# Designing an antibody Fv against a thioredoxin-like protein

The target is a thioredoxin-like fold domain-containing protein from Salipaludibacillus, or possibly one domain of it. Its site spans two helices and neighbouring loops and strands, mixing hydrophobic and charged side chains.

Target sequence: MDVKIYINSTINSKLFEKRVSDVMDQLGLQAEFISVDHSKASSQHPFYTPALYIDGNLISSGKVLSKEEILKCFL

Starting Fv: VH: QVQLVQSGAEVKKPGSSVKVSCKASGGIKGIFTSSWVRQAPGQGLEWMGGIFYRNGKPNYAQKFQGRVTITADESSAYMELSSLRSEDTAVYYCATITLELPPALHHYWGQGTLVTVSS VL: DIQMTQSPSTLSASVGDRVTITCRASQNVGTRIAWYQQKPGKAPNLLIYKADDLHTGVPSRFSGSGSGTEFTLTISSLQPDDLATYYCQQYYSRYTFGQGTKVEVK

The two are predicted to dock like this:
């Protein structure tokens, strides 16, 4: 299972990152955390961070989901 | 609350295959993975593999790669072990990780299925 | 696959003793360790997850510690009901069990 998180340096992104990390620990998964603040211009990402992808599908964008909401994304 | 009910005991000859089923009461809703764990008589627990319900993709322990196939449908998971040897005589458990708080990891286990391999 | 090595394999202790079981991972698993108790003829029961968090209903005499590659399960005062085999399990990458530690009461 492939989990990717797009974040920036805001407090909201840091909160989301911690919540996702906690859920990944619970489920025994690894998430790739991708900063959108740096160099790779013109990538075709969703541009409302934080964003959550599961197996290449955009699940959430521009929302700071709770741990319970993040867990439900894995249904 | 998840209850896991496994298929009955089996006696198999070397070289054959066995398929064990694990039915989740109320279906697979809220289940993240089903794992298969075996225990030979007097021995420890050995994880064989599991399946992610969200994407249907299995993943296998290196020792069993090539001999084990794990599948799932709406209510059940299945484990098939091929090219059976006497060393495969064991109790086979299914266990689940659920999408619940507080975390429960492999809290739900089936009753176990004895598979005996003898000539 | 990540190897999990438990020690000791068998442990004899008296009721009331402090019992310590160790588990070592072949690579860093963070805190992604669970501990299970298994009694003869029964499926395992989850005791501890995330290295030190007690599963619901587990007596407080059970505790866990560790991170990285070394982990410990402690029973602060052994009870007769604690006669069982104990397994660690990593869930950092797939799921690998230790070999088990059988706890016997003297």
């Amino acid at each position: 299972m492939d989990v990717k998180i797009y974040i920036n340096s805001t407090i909201n992104s840091k909160l989301f990152e911690k919540r996702v990390s906690d859920v990944m620990d619970q489920l025994g998964l690894q998430a790739e955390f991708i900063s959108v603040d740096h160099s790779k211009a013109s990538s075709q990402h969703p541009f409302y961070t934080p964003a959550l992808y599961i197996d290449g599908n955009l699940i959430s964008s521009g929302k700071v989901l709770s741990k319970e909401e993040i867990l439900k994304c894995f249904l | 609350q998840v209850q896991l009910v496994q298929s009955g005991a089996e006696v198999k000859k070397p070289g054959s295959s066995v398929k064990v089923s694990c039915k989740a009461s109320g279906g697979i809703k809220g289940i993240f993975t089903s794992s298969w764990v075996r225990q030979a008589p007097g021995q420890g627990l050995e994880w064989m593999g599991g399946i992610f319900y969200r994407n249907g993709k299995p993943n296998y322990a290196q020792k069993f790669q090539g001999r084990v196939t794990i599948t799932a449908d709406e209510s059940s998971a299945y484990m098939e072990l091929s090219s059976l040897r006497s060393e495969d005589t064991a109790v086979y458990y299914c266990a689940t990780i659920t999408l619940e708080l507080p975390p429960a990891l492999h809290h739900y286990w089936g009753q176990g299925t004895l598979v005996t391999v003898s000539s | 696959d990540i190897q999990m090595t438990q020690s000791p394999s068998t442990l004899s202790a008296s009721v009331g003793d402090r019992v310590t079981i160790t588990c070592r991972a072949s690579q860093n698993v963070g805190t992604r360790i669970a501990w299970y108790q298994q009694k003869p003829g029964k499926a395992p029961n989850l005791l501890i997850y995330k290295a030190d968090d007690l599963h619901t209903g587990v007596p407080s005499r059970f505790s866990g510690s560790g991170s990285g590659t070394e982990f410990t399960l402690t029973i602060s005062s052994l009870q007769p009901d604690d006669l069982a085999t104990y397994y660690c399990q990593q869930y950092y990458s797939r799921y690998t069990f230790g070999q088990g530690t059988k706890v016997e009461v003297k």

Binder residues carry H: for the heavy chain or L: for the light chain, and unprefixed residues belong to the target. Numbering is sequential along each chain, with no antibody scheme applied. All structures and effects on binding here are computed predictions, not measurements. Each step makes replacements in the incumbent, the best design so far.

## H:I97M

Q: H:I97, in CDR-H3, only grazes L27. Would the H:I97M variant be predicted to bind more weakly than the incumbent, or more strongly?

A: Probably neither; the two are roughly equal. Methionine finds no lasting contact, so little seems gained or lost. The starting design stays.

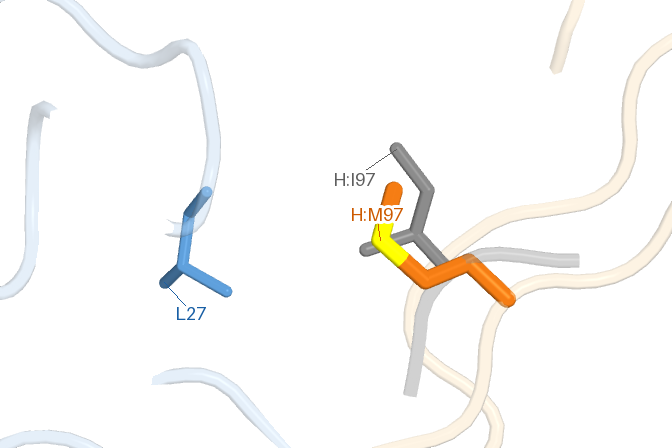
H:I97M near L27, with the old side chain gray, the new one orange and target residues blue. The close-ups each come from a single predicted structure, whose polar contacts are dashed; the text counts only contacts that most of the models share.

## H:R54T

Q: H:R54, in CDR-H2, lies against M1, I54, F74 and L75 and hydrogen-bonds to the backbone of C73 and L75. Does H:R54T give the target a stronger predicted partner?

A: No, a far weaker one, which cannot be placed reliably on the target. Threonine is probably too short to supply either arginine's packing or its hydrogen bonds.

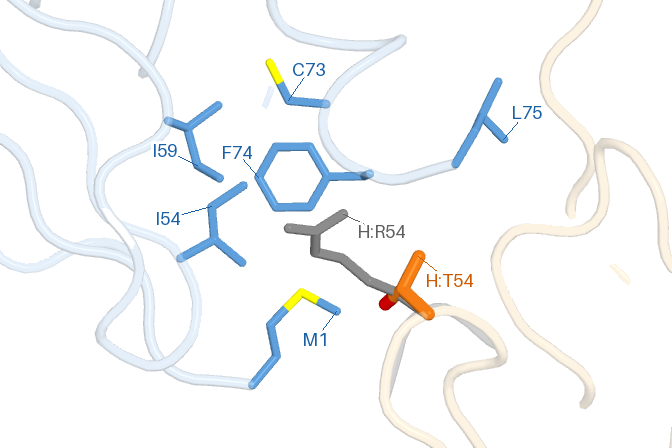
H:R54T with M1, I54, C73, F74 and L75.

## L:R32N/L:Y92S

Q: L:R32, in CDR-L1, forms a salt bridge with D25, touches G28 and hydrogen-bonds to the backbone of M24 and L29. L:Y92, in CDR-L3, rests on Q30 and bonds to it through its own backbone. Is L:R32N/L:Y92S expected to favour binding or disfavour it?

A: It is expected to disfavour it. L:N32 merely brushes D25 and G28, L:S92 skims Q30, and H:L99 leaves L27. The lost polar bonds are a likely cause, though the replacements cannot be judged separately.

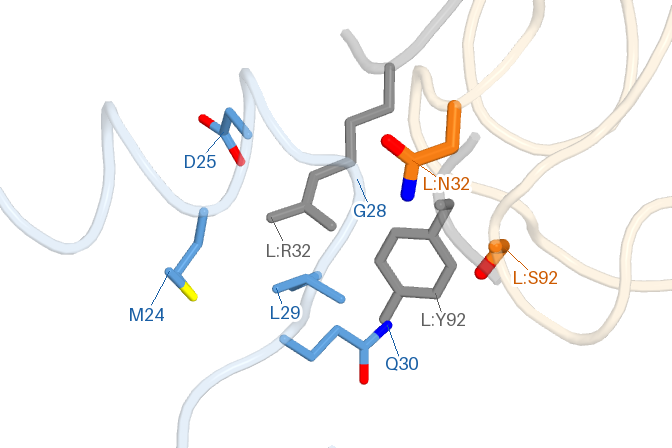
L:R32N/L:Y92S with M24, D25, G28, L29 and Q30.

## H:N55Y

Q: H:N55, in CDR-H2, hydrogen-bonds to D55. Categorise the predicted effect of H:N55Y: affinity-enhancing, affinity-reducing or affinity-neutral.

A: Affinity-reducing, as modelled. Tyrosine gives up that bond to lie on M1, I54 and F74. The binder shifts, gaining contacts with L71 and L75, while H:R54 loses M1 and I54 and H:F32 loses L29. The ring appears to compete for arginine's place.

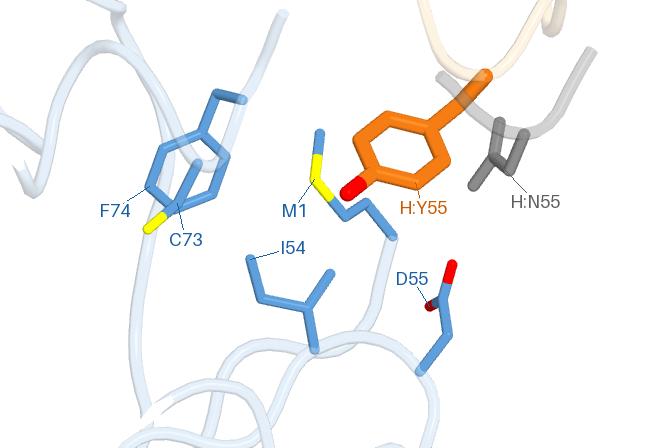
H:N55Y with M1, I54, D55 and F74.

## H:F32L/H:F52K

Q: H:F32, in CDR-H1, contacts M1, L27, L29 and F74, while H:F52, in CDR-H2, covers M1 and L29. Does H:F32L/H:F52K affect predicted binding?

A: It seems to: predicted binding weakens greatly, and no dependable binding geometry emerges. Removing both rings and bringing a charge to a hydrophobic patch could explain this, but each replacement's share is unknown.

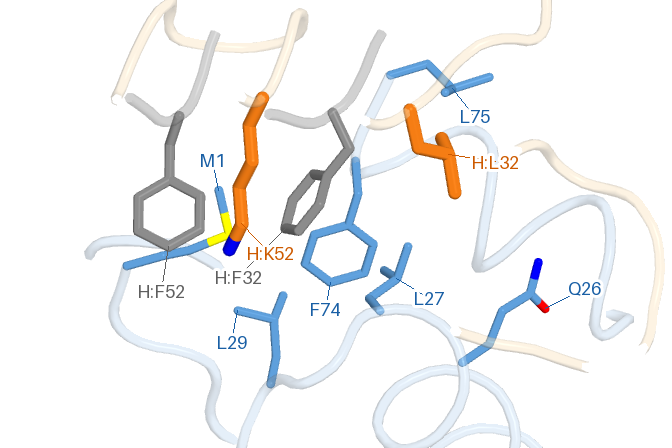
H:F32L/H:F52K with M1, L27, L29 and F74.

## H:N55H

Q: Assume H:N55H replaces the asparagine bonded to D55. Is binding predicted to drop?

A: Yes, it is predicted to drop sharply. Histidine touches M1 without bonding to D55, and H:L99 loses L27. As with tyrosine, added packing seems a poor trade for that hydrogen bond.

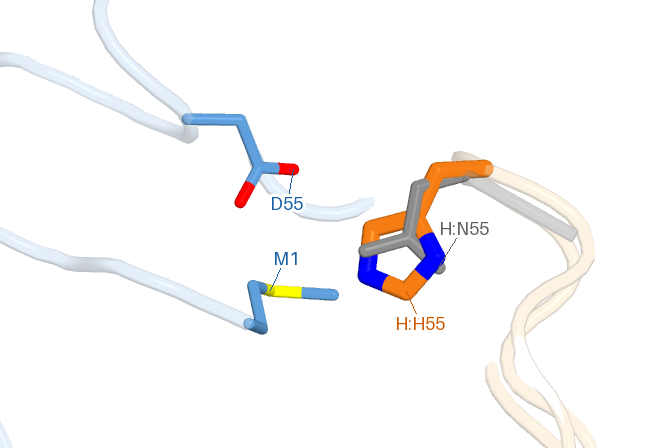
H:N55H with M1 and D55.

## H:R54L

Q: H:R54 both lies on the hydrophobic patch and bonds to the backbone of C73 and L75. Would the H:R54L variant be predicted to bind more weakly or more strongly?

A: More weakly, most likely. Leucine retains M1 and F74 but loses I54, L75 and the hydrogen bonds. Together with threonine, it suggests that arginine's reach and polar tip matter here.

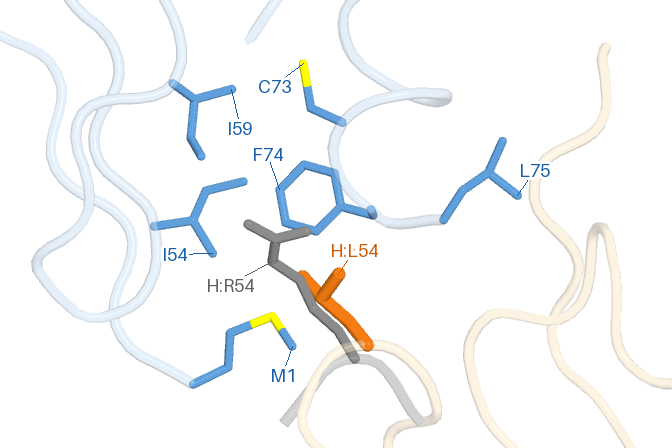
H:R54L with M1, I54, C73, F74 and L75.

## H:I97M/L:Y95R

Q: H:I97 and the CDR-L3 residue L:Y95 each just reach L27. Does H:I97M/L:Y95R give the target a stronger predicted partner?

A: Yes, and it becomes the incumbent. H:M97 settles against L27, while L:R95 lightly touches L27 and G28. H:F32 trades L29 for L71 and L75, H:L99 trades L27 for K72, and L:Y92 stops packing against Q30. Since H:I97M alone is neutral, the gain presumably needs L:Y95R, by itself or with methionine. The arginine's faint contacts do not explain it.

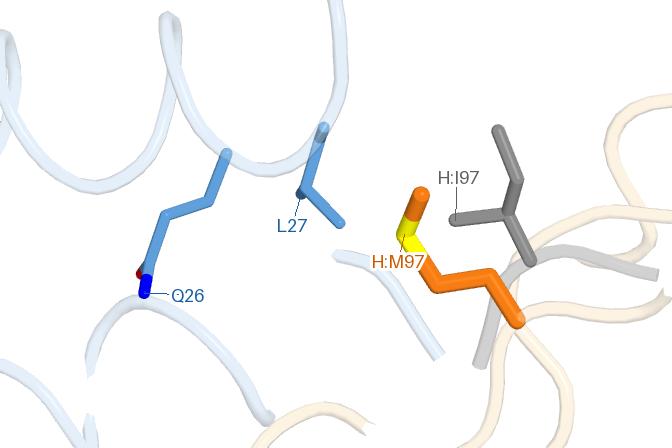
The H:I97M replacement with Q26 and L27.

## H:P103G/H:A104S

Q: In CDR-H3, H:P103 now rests on E68, and H:A104 has no stable target contact. Is H:P103G/H:A104S expected to favour binding or disfavour it?

A: Neither, the prediction suggests, so the incumbent stays. Glycine skims E68 and L71, serine remains out of contact, and L:Y92 loses its bond to Q30. This stretch of loop appears tolerant.

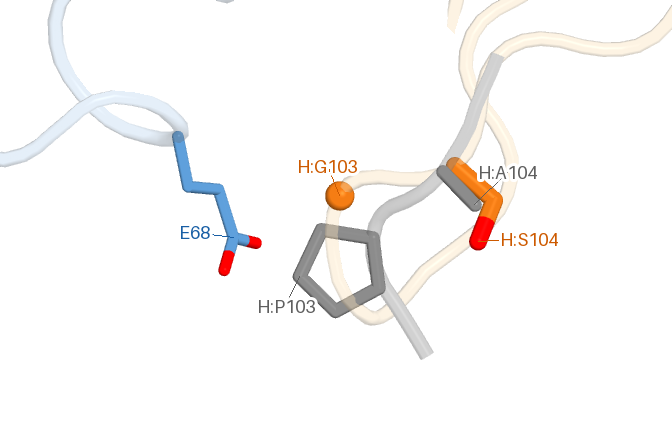
H:P103G/H:A104S with E68.

## H:F52W

Q: H:F52 sits against M1 and L29. Categorise the predicted effect of H:F52W: affinity-enhancing, affinity-reducing or affinity-neutral.

A: Affinity-enhancing, as computed, and the replacement is carried forward. Tryptophan keeps M1 and L29 and also reaches L27. Its larger ring probably buries more of this hydrophobic surface.

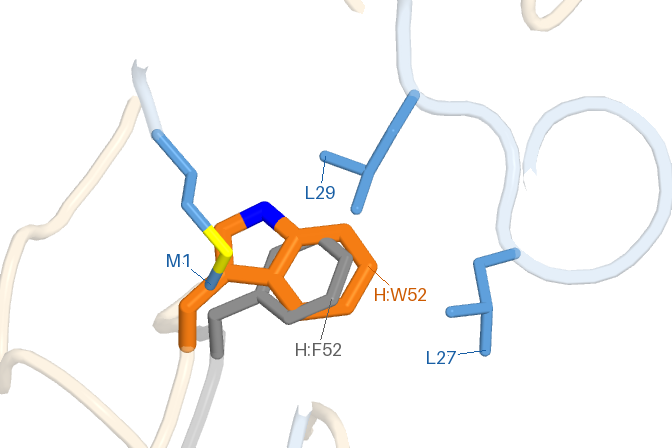
H:F52W with M1, L27 and L29.

## H:N55Y in the H:W52 background

Q: H:N55 still bonds to D55 in the new incumbent. Does H:N55Y affect predicted binding here?

A: It seems to: predicted binding weakens greatly. Tyrosine meets M1 and I54 and bonds to the C73 backbone, and gains elsewhere include a salt bridge from H:K57 to D55. However, H:R54 again loses M1 and I54, and L:K50 loses its salt bridge to D25. The new contacts apparently cannot repay those displaced.

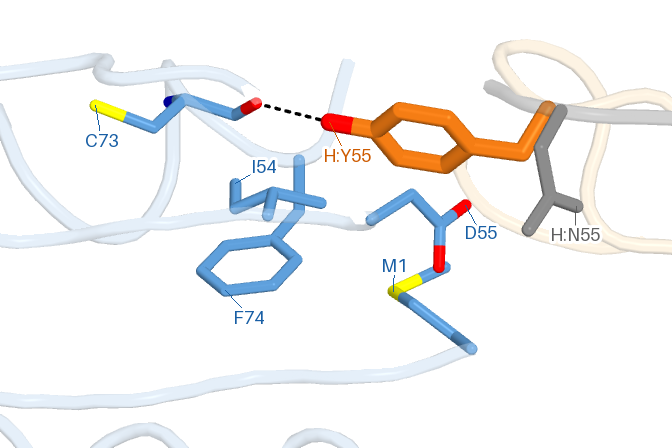
H:N55Y with M1, I54, D55 and C73.

## H:L105T

Q: H:L105, in CDR-H3, leans on Q26 and L27. Assume H:L105T is introduced. Is binding predicted to drop?

A: Yes, a drop is predicted. Threonine keeps only Q26. H:W52 loses L27 as H:L99 regains it, and H:F32 returns from L71 and L75 to L29. Leucine's nonpolar bulk may help seat its neighbours around L27.

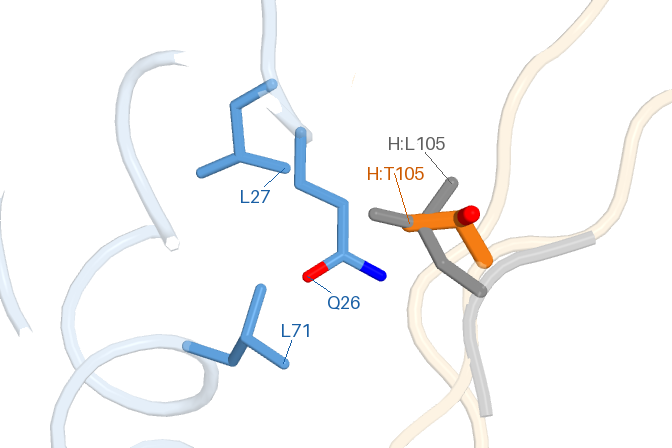
H:L105T with Q26, L27 and L71.

## H:P103A

Q: H:P103 contacts E68. Would the H:P103A variant be predicted to bind more weakly or more strongly?

A: Probably neither, and proline stays. Alanine preserves the E68 contact. As the glycine variant also suggests, the proline ring seems dispensable.

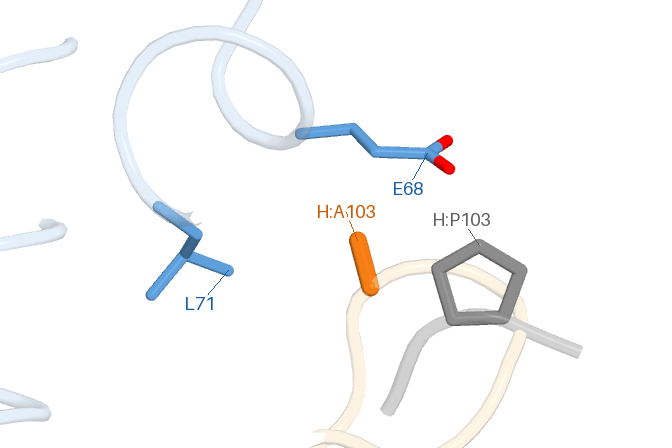
H:P103A with E68 and L71.

## H:G30V

Q: H:G30, in CDR-H1, makes only glancing contact with L75. Does H:G30V give the target a stronger predicted partner?

A: No, a weaker one. Valine makes fuller contact with L75, so the contacts do not explain the loss. The loop may need a backbone shape that glycine adopts more easily.

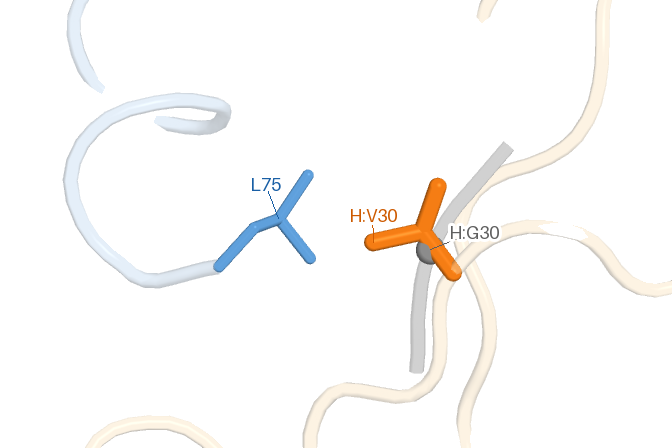
H:G30V with L75.

## H:Y53R/H:N55Y

Q: In CDR-H2, H:Y53 has no persistent target contact, while H:N55 bonds to D55. Is H:Y53R/H:N55Y expected to favour binding or disfavour it?

A: It is expected to disfavour it strongly. H:R53 finds no partner, while H:Y55 covers M1, I54 and F74 and bonds to the C73 backbone. H:R54 and L:K50 lose the same contacts as with H:N55Y alone in this incumbent, so that replacement probably suffices to explain the result.

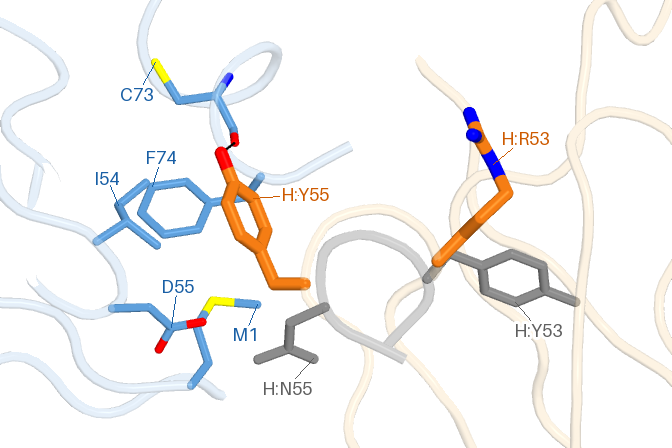
H:Y53R/H:N55Y with M1, I54, D55, C73 and F74.

## H:W52F/L:Y92H

Q: H:W52 spans M1, L27 and L29, and the backbone of L:Y92 bonds to Q30. Categorise the predicted effect of H:W52F/L:Y92H: affinity-enhancing, affinity-reducing or affinity-neutral.

A: Affinity-reducing, by prediction. Histidine keeps the backbone bond and adds a side-chain bond to Q30, but phenylalanine falls short of L27. Undoing the earlier tryptophan gain is the likely cause, and histidine's own effect is unresolved.

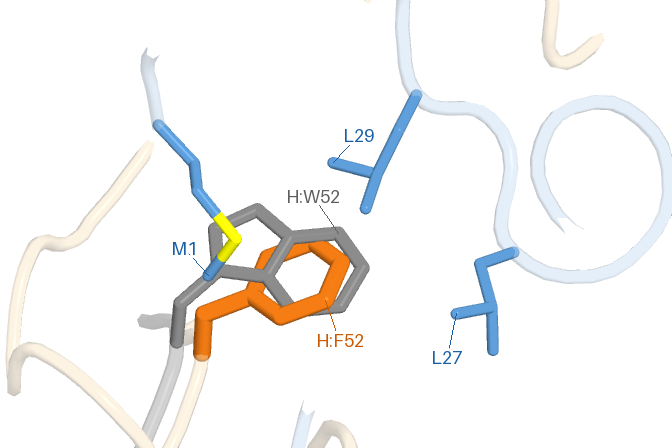
The H:W52F replacement with M1, L27 and L29.

## L:I33L/L:Y91W

Q: L:I33, in CDR-L1, has no regular target contact, and L:Y91, in CDR-L3, lies over G28. Does L:I33L/L:Y91W affect predicted binding?

A: It doesn't appear to, and the incumbent stays. Tryptophan still covers G28, and leucine remains out of contact. L:Y49 gains a bond to the Q26 backbone while H:L105 loses L27, changes that may cancel.

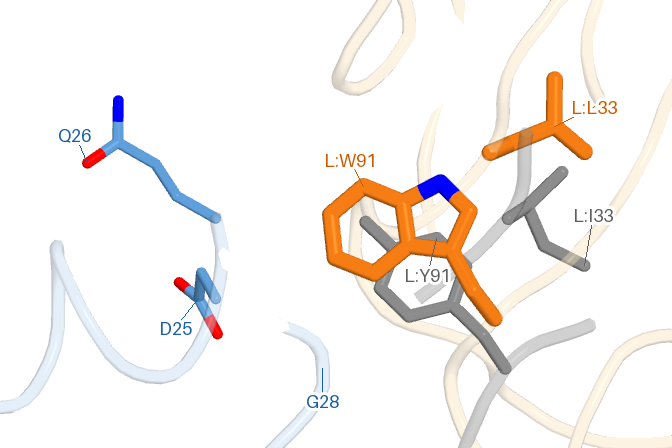
L:I33L/L:Y91W with D25, Q26 and G28.

## What this target wants from a binder

The best design carries H:F52W/H:I97M/L:Y95R. It is predicted to bind far better than the start, with moderate confidence in the modelled interface.

Final Fv: VH: QVQLVQSGAEVKKPGSSVKVSCKASGGIKGIFTSSWVRQAPGQGLEWMGGIWYRNGKPNYAQKFQGRVTITADESSAYMELSSLRSEDTAVYYCATMTLELPPALHHYWGQGTLVTVSS VL: DIQMTQSPSTLSASVGDRVTITCRASQNVGTRIAWYQQKPGKAPNLLIYKADDLHTGVPSRFSGSGSGTEFTLTISSLQPDDLATYYCQQYYSRRTFGQGTKVEVK

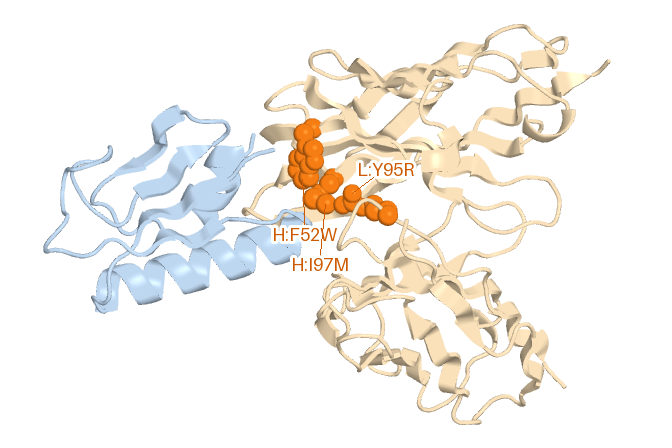
The final complex, with the target pale blue, the binder pale orange and side chains that differ from the start as orange spheres.

The predictions favour large nonpolar side chains over the patch formed by M1, L27, L29, L71, F74 and L75. H:F32 and H:W52 supply aromatic rings, H:M97 and H:L105 meet L27, and H:L99 reaches L75.

Around that patch, they favour specific polar partners: the long H:R54 for the C73 backbone, the compact H:N55 for D55, and positive L:R32 and L:K50 for the helix bearing D22 and D25. L:R95 is favoured alongside H:M97 despite little direct contact. H:103 tolerates small residues, and either tyrosine or tryptophan appears acceptable at L:91.

The predictions argue against shortening H:R54, putting a ring at H:55, or introducing threonine at H:105 or valine at H:30. They also disfavour losing the H:32 and H:52 rings together, or shrinking L:R32 and L:Y92 together. Extra packing appears to help when it leaves the surrounding polar bonds intact, but a new contact alone does not guarantee a predicted gain.